The target is the bacterial sulfur carrier protein ThiS.

Target sequence: MIVRMGKQSWEFSERMQVRELLRRLNVLPNMVVVVRNGETVTEDEWLEPTDEVEVIRVISGGGGVME

Starting nanobody, numbered sequentially: QVQLVESGGGLVQPGGSLRLSCVASGFTDGPSTIYTMGWFRQAPGKEREGLSRILSFFPDGTSYSDSVKGRFTISRDNAKNTVYLQMNSLKPEDTAVYYCARSRWFTKEAEEYKYWGQGTQVTVSS

All structures and mutation effects described here come from computational prediction, not measurement.

## Positions 32, 34 and 61

What does p.Ser32Asn + p.Ile34Val + p.Gly61Tyr do to the starting nanobody?

Predicted affinity rises, making this design the reference for further mutations. In CDR1, Asn32 trades serine's hydrogen bond to target Glu39 for one to Thr40, while Val34 still packs against target Val35 but no longer Thr40. In CDR2, Tyr61 reaches target Val58. No single mutation can be credited.

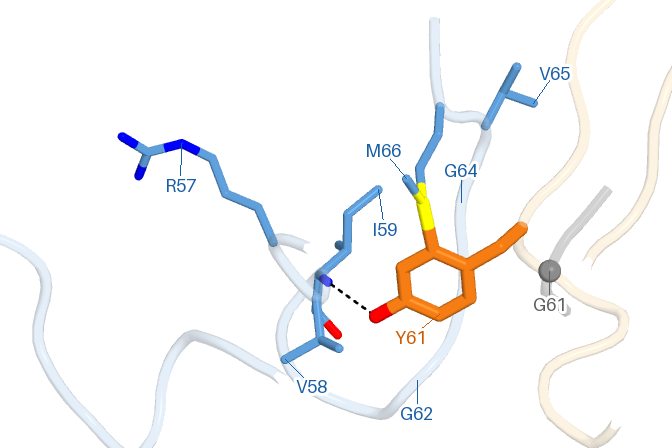
The p.Gly61Tyr site, with the old residue gray, the new orange, and target residues, including Val58, blue. Throughout, dashed lines are the polar contacts of just the one model drawn; some don't hold up in repeat predictions, and the text doesn't count them.

## Serine at 33

Does p.Thr33Ser in CDR1 matter?

Predicted binding is essentially unchanged, so Thr33 stays. Both residues only graze target Glu39 and Gly38, suggesting that threonine's methyl group adds little.

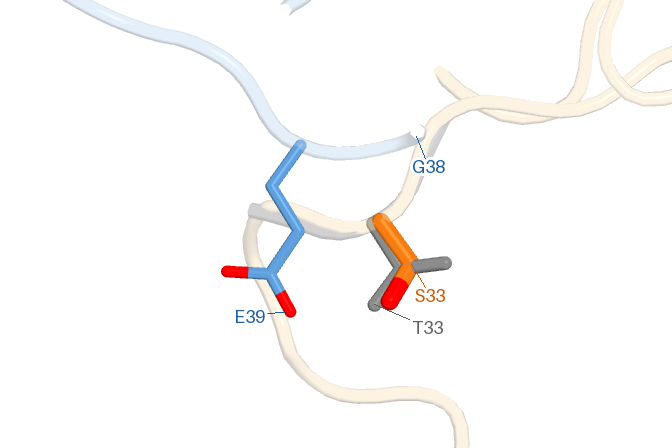
Mutation p.Thr33Ser beside target Gly38 and Glu39.

## Asparagine at 33

What about p.Thr33Asn?

Computed binding goes down. Asn33 gains a hydrogen bond to the backbone of target Gly38, but neighboring binder Asn32 loses one to target Thr40, apparently a poor exchange.

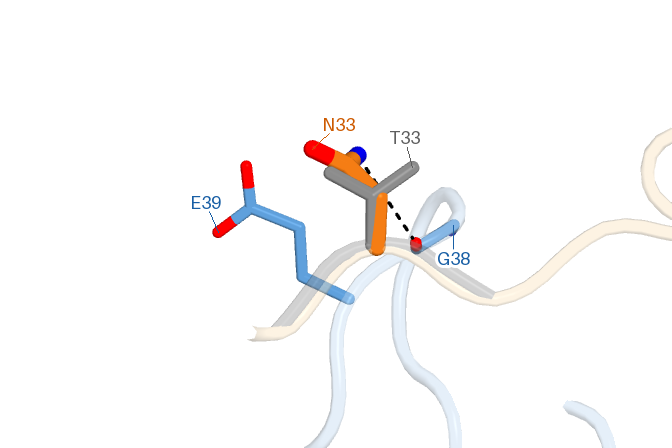
Mutation p.Thr33Asn beside target Gly38 and Glu39.

## Glutamate at 55

How does p.Leu55Glu in CDR2 fare?

Predicted affinity falls sharply. Leucine rests against target Ile56, whereas glutamate finds no lasting partner, probably because a charge suits this hydrophobic spot poorly. Binder Phe58 gains contact with target Val65, but binder Tyr61 leaves target Val58, and binder Phe106 loses its backbone hydrogen bond to target Glu54.

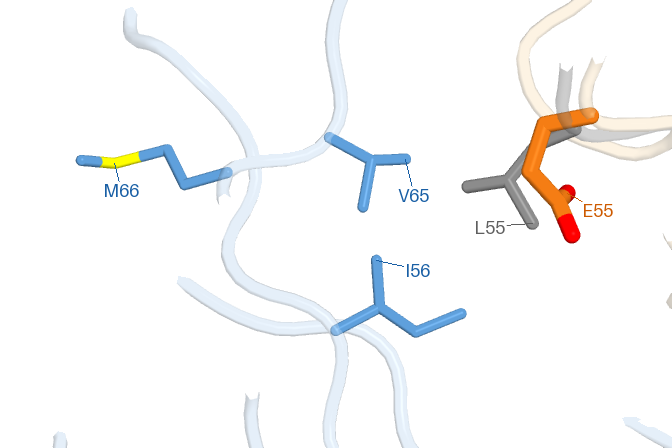
Target Ile56, Val65 and Met66 around p.Leu55Glu.

## Phenylalanine at 105

What follows from p.Trp105Phe in CDR3?

Predicted binding is reduced. Tryptophan spans target Arg4, Glu52, Val53 and Glu54, while the smaller ring covers only Arg4 and Glu54. Binder Asn32 also loses a hydrogen bond to target Thr40. These losses seem to outweigh new backbone bonds between CDR2 and target Gly64.

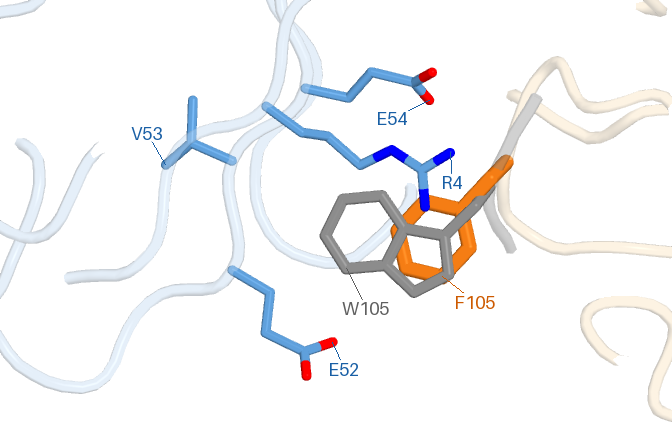
Target Arg4, Glu52, Val53 and Glu54 around p.Trp105Phe.

## Positions 32, 34 and 60

How does p.Asn32Leu + p.Val34Met + p.Asp60His, across CDR1 and CDR2, compare with the reference?

It is computed to be strongly unfavorable. In the reference, Asn32 and Val34 pair with the target backbone at Thr40 and Gly38, and binder Asp60 lies against target Gly63. The mutant cannot be placed reliably, so its contacts offer no explanation.

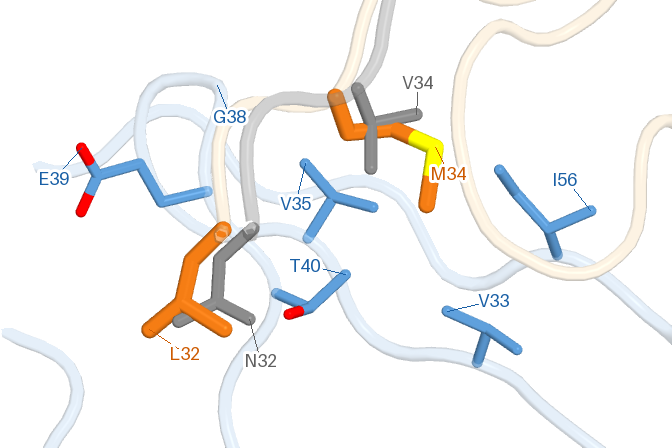
Mutations p.Val34Met and p.Asn32Leu with target Val35, Gly38, Glu39 and Thr40.

## Isoleucine at 57

What is the effect of p.Phe57Ile in CDR2?

Computed binding goes up, and this design becomes the reference. Phenylalanine has no stable target contact, while isoleucine brushes target Val33 and Thr40. Binder Tyr61 loses its packing against target Val58. A compact aliphatic side chain may fit more easily, though such faint contacts hardly explain the gain.

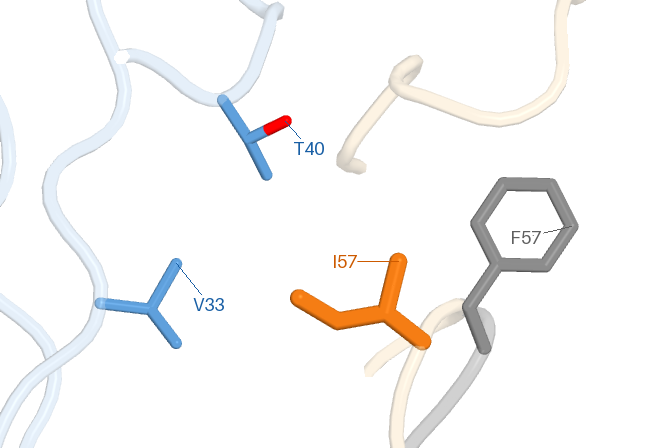
Mutation p.Phe57Ile near target Val33 and Thr40.

## Positions 35, 58 and 104

What happens with p.Tyr35Thr + p.Phe58Asn + p.Arg104Lys, one mutation in each CDR?

Predicted affinity falls steeply. Binder position 35 has no steady contact either way. Asn58 gives up the ring's packing against target Val33 and Val58, and binder Tyr61 loses contacts too. Binder Lys104 keeps the salt bridge to target Glu52 but not arginine's contact with target Asn37. Lost packing is a plausible cause, although the three effects cannot be separated.

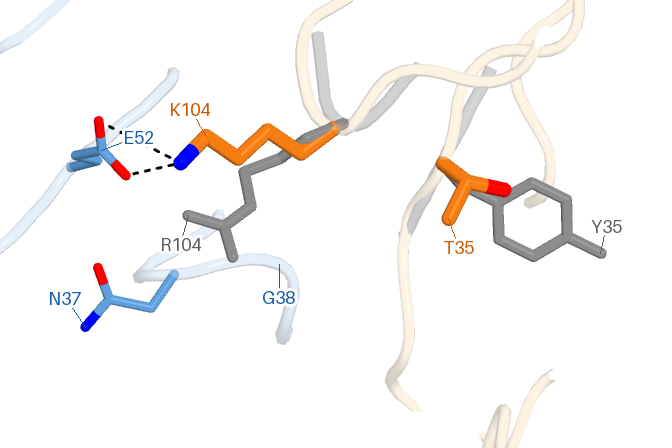
Mutations p.Arg104Lys and p.Tyr35Thr with target Asn37, Gly38 and Glu52.

## Tryptophan at 113

Does p.Tyr113Trp in CDR3 make a difference?

Predicted binding is reduced. Neither ring touches the target steadily, yet binder Tyr61 and Arg104 lose contact with target Gly63 and Asn37, respectively. The effect may be indirect.

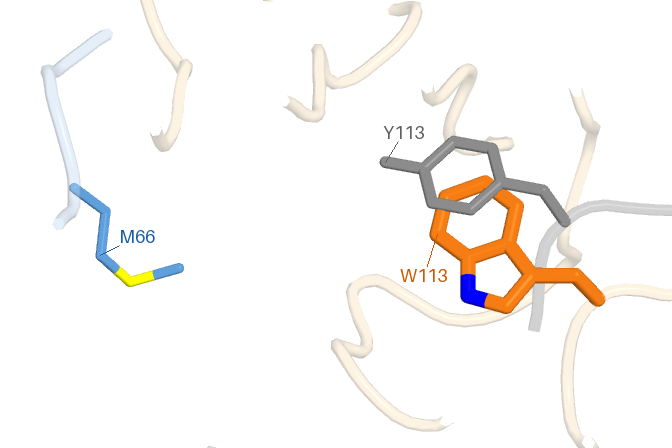
Mutation p.Tyr113Trp with target Met66.

## Tryptophan at 112

And p.Glu112Trp, next door in CDR3?

Computed binding goes down markedly. Glutamate forms a salt bridge with target Arg4, whereas tryptophan merely lies against it. Packing appears to be a poor substitute for the opposite charge.

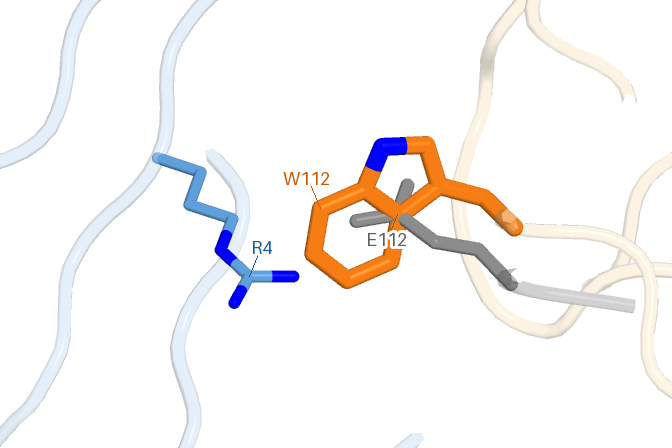
Mutation p.Glu112Trp beside target Arg4.

## Phenylalanine at 113

What comes of p.Tyr113Phe, which removes a hydroxyl?

The mutation is computed to be unfavorable. Neither residue holds a target contact, so the interface does not reveal why tyrosine is preferred to both other rings.

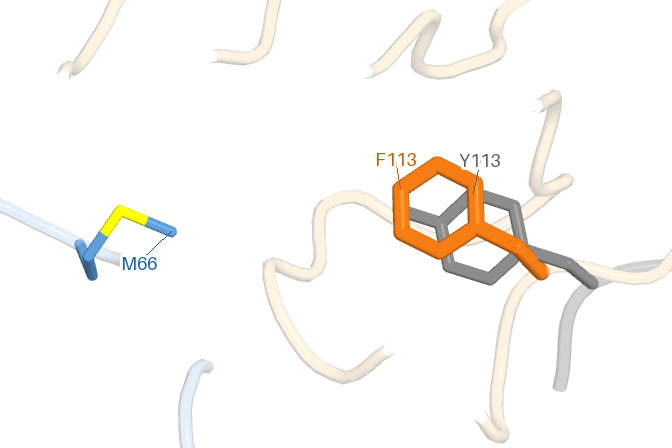
Mutation p.Tyr113Phe with target Met66.

## Positions 32, 33 and 105

How does p.Asn32Val + p.Thr33Gln + p.Trp105Arg, in CDR1 and CDR3, perform?

Predicted binding is greatly reduced. The design replaces both the asparagine that bonds to target Thr40 and the ring covering target Arg4, where another arginine might be repelled. This remains conjecture, because the modelled complex is too uncertain to interpret.

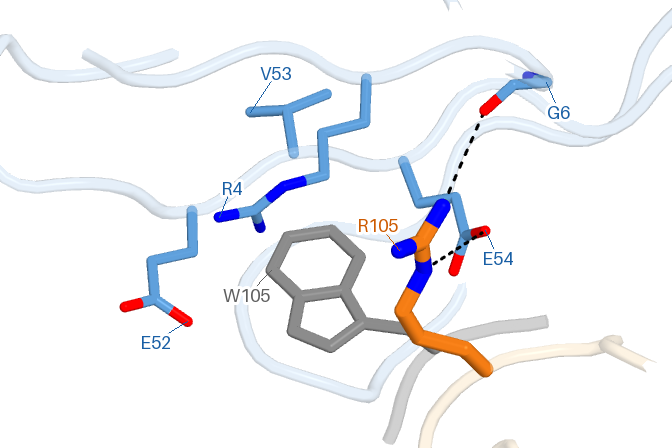
Mutation p.Trp105Arg with target Arg4, Gly6 and Glu52 to Glu54.

## Valine at 108

What does p.Lys108Val in CDR3 change?

Predicted affinity holds about level, and the reference keeps Lys108. Lysine only skims target Glu67 and valine has no regular partner, suggesting that this charge contributes little.

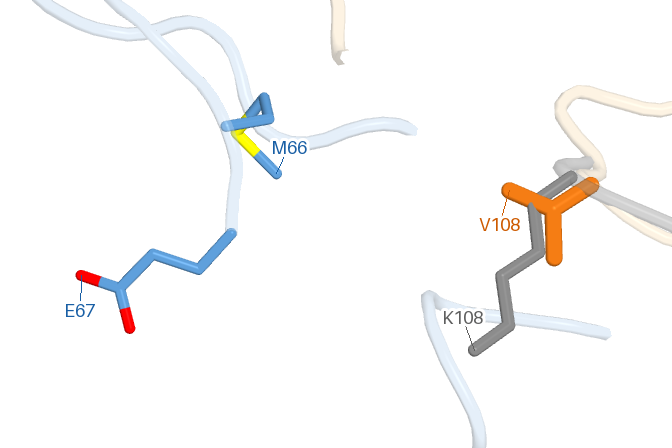
Mutation p.Lys108Val near target Met66 and Glu67.

## Tyrosine at 57

Where does p.Ile57Tyr in CDR2 lead?

Computed binding goes down, even though tyrosine packs against target Val33 and Thr40, which isoleucine only brushes. Both aromatic residues tried here trail isoleucine, so shape may matter more than the amount of contact.

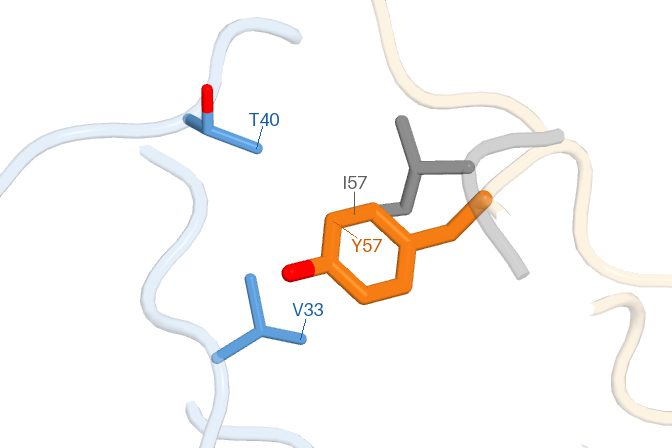
Mutation p.Ile57Tyr near target Val33 and Thr40.

## Positions 53, 58 and 108

What results from p.Arg53Gln + p.Phe58Ile + p.Lys108Arg, across CDR2 and CDR3?

Predicted affinity falls. Binder positions 53 and 108 lose faint contacts with the target's tail, Val65 to Glu67. Binder Ile58 only grazes target Val33 and Val58, where phenylalanine packs. The missing ring may matter, but no design tests it alone.

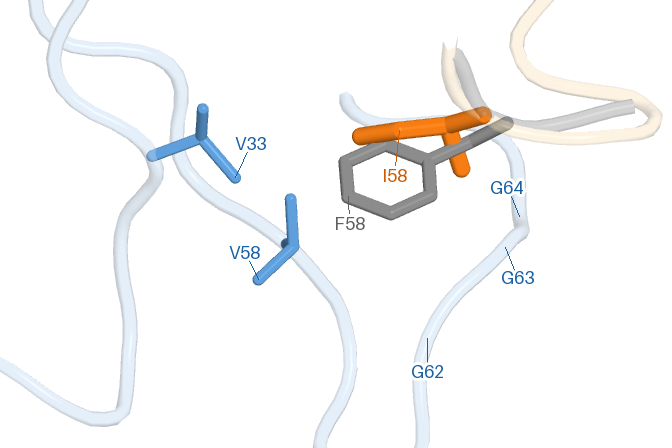
Target Val33, Val58 and Gly62 to Gly64 around p.Phe58Ile.

## Serine at 62

How does the nanobody respond to p.Thr62Ser in CDR2?

Predicted binding is reduced. Either residue touches the target only lightly, around Gly64. Elsewhere, packing on target Ile56 and Val58 is reshuffled and binder Asn32 loses a hydrogen bond to target Thr40, hinting at an indirect cost.

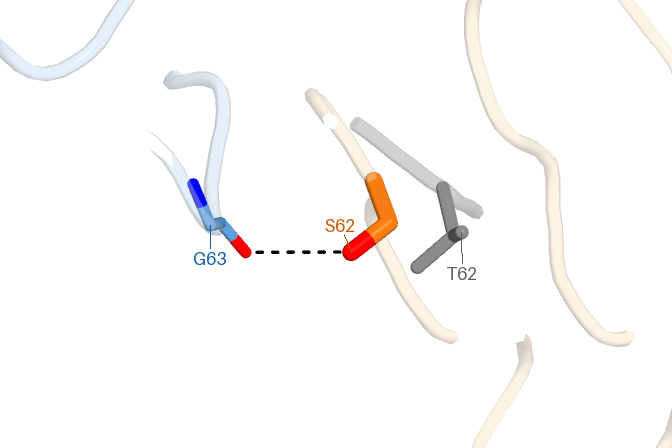
Mutation p.Thr62Ser beside target Gly63.

## Tryptophan at 106

What does p.Phe106Trp do in CDR3?

Predicted binding is improved, and the mutation joins the reference. Both residues make a backbone hydrogen bond to target Glu54, while binder Tyr61 loses contact with target Gly63. The contacts leave the larger ring's advantage unexplained.

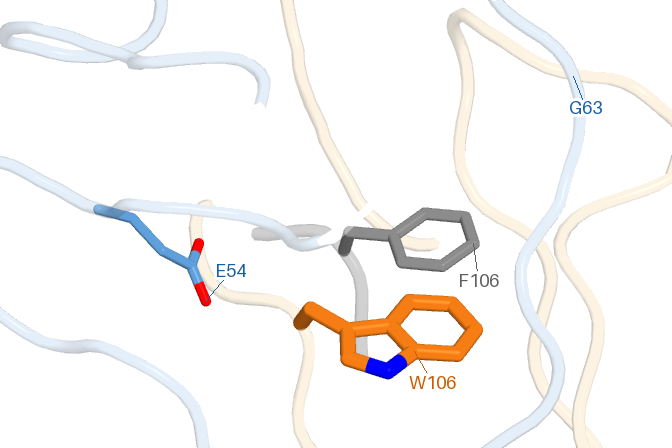
Mutation p.Phe106Trp with target Glu54 and Gly63.

## Leucine at 32

What happens with p.Asn32Leu alone in CDR1?

Predicted affinity falls a long way. Leucine keeps the backbone pairing with target Thr40 and leans on target Glu39, but its side chain cannot hydrogen bond. Binder Arg104 also leaves target Asn37. A polar group seems important here, consistent with both combinations that made this position hydrophobic.

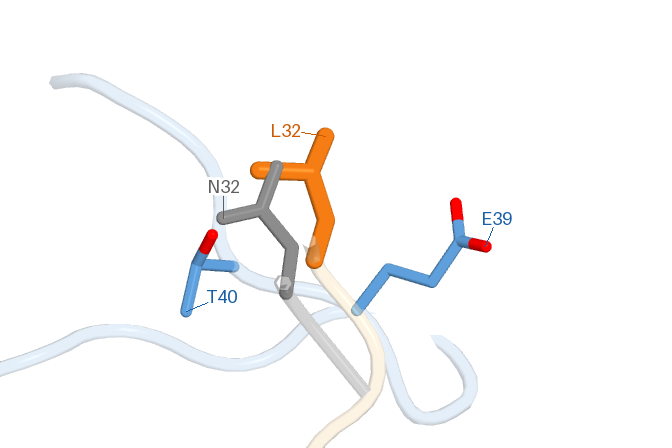
Mutation p.Asn32Leu beside target Glu39 and Thr40.

## Leucine at 105

How does p.Trp105Leu in CDR3 turn out?

Computed binding goes down. Leucine retains contact with target Arg4 and Glu54 but misses Glu52, and a new backbone bond from binder Asp60 to target Gly64 does not compensate. Like phenylalanine, leucine is probably too small to cover these strands.

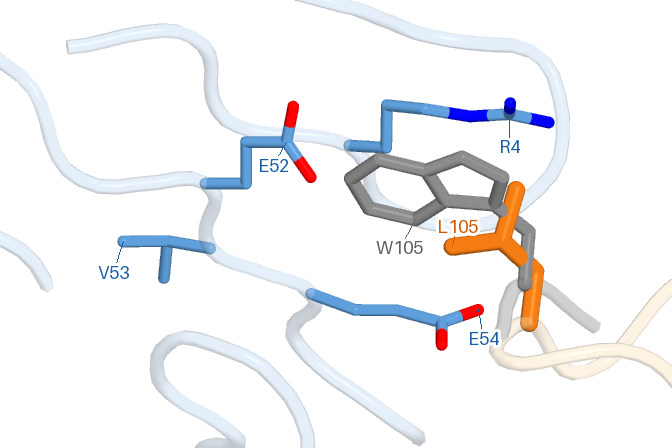
Target Arg4, Glu52, Val53 and Glu54 around p.Trp105Leu.

## The resulting design

Which design ranks highest?

It carries p.Ser32Asn + p.Ile34Val + p.Phe57Ile + p.Gly61Tyr + p.Phe106Trp, and its predicted affinity is far above that of the start.

Final sequence: QVQLVESGGGLVQPGGSLRLSCVASGFTDGPNTVYTMGWFRQAPGKEREGLSRILSIFPDYTSYSDSVKGRFTISRDNAKNTVYLQMNSLKPEDTAVYYCARSRWWTKEAEEYKYWGQGTQVTVSS

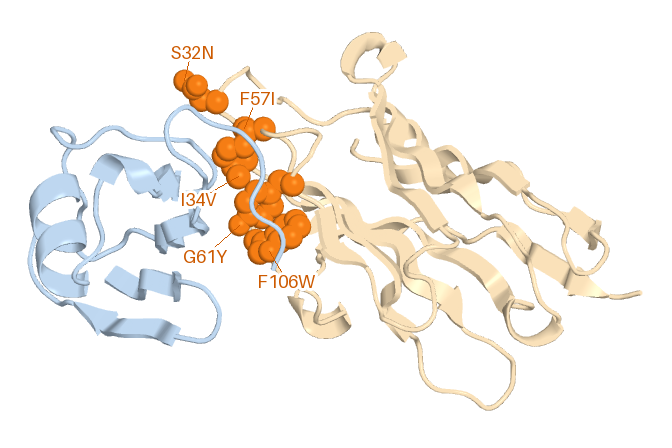
The whole complex, with the target pale blue, the binder pale orange, and side chains that differ from the start as orange spheres.

What do the predictions favor in a ThiS binder?

In CDR1, they favor backbone pairing of positions 32 and 34 with target Thr40 and Gly38, supported by a hydrogen-bonding side chain such as Asn32. In CDR2, they favor hydrophobic packing: Leu55, Phe58 and Tyr61 together cover target Val33, Ile56, Val58 and the glycine-rich tail, while binder position 57 does best with isoleucine. In CDR3, Arg104 and Glu112 supply opposite charges for target Glu52 and Arg4, and tryptophan is preferred at binder positions 105 and 106.

The predictions argue against a hydrophobic residue at binder position 32, a negative charge at 55, aromatic rings at 57, smaller side chains at 105 and trading the salt bridge at 112 for bulk. Binder Thr62 and Tyr113 are also best kept, despite having little direct contact with the target.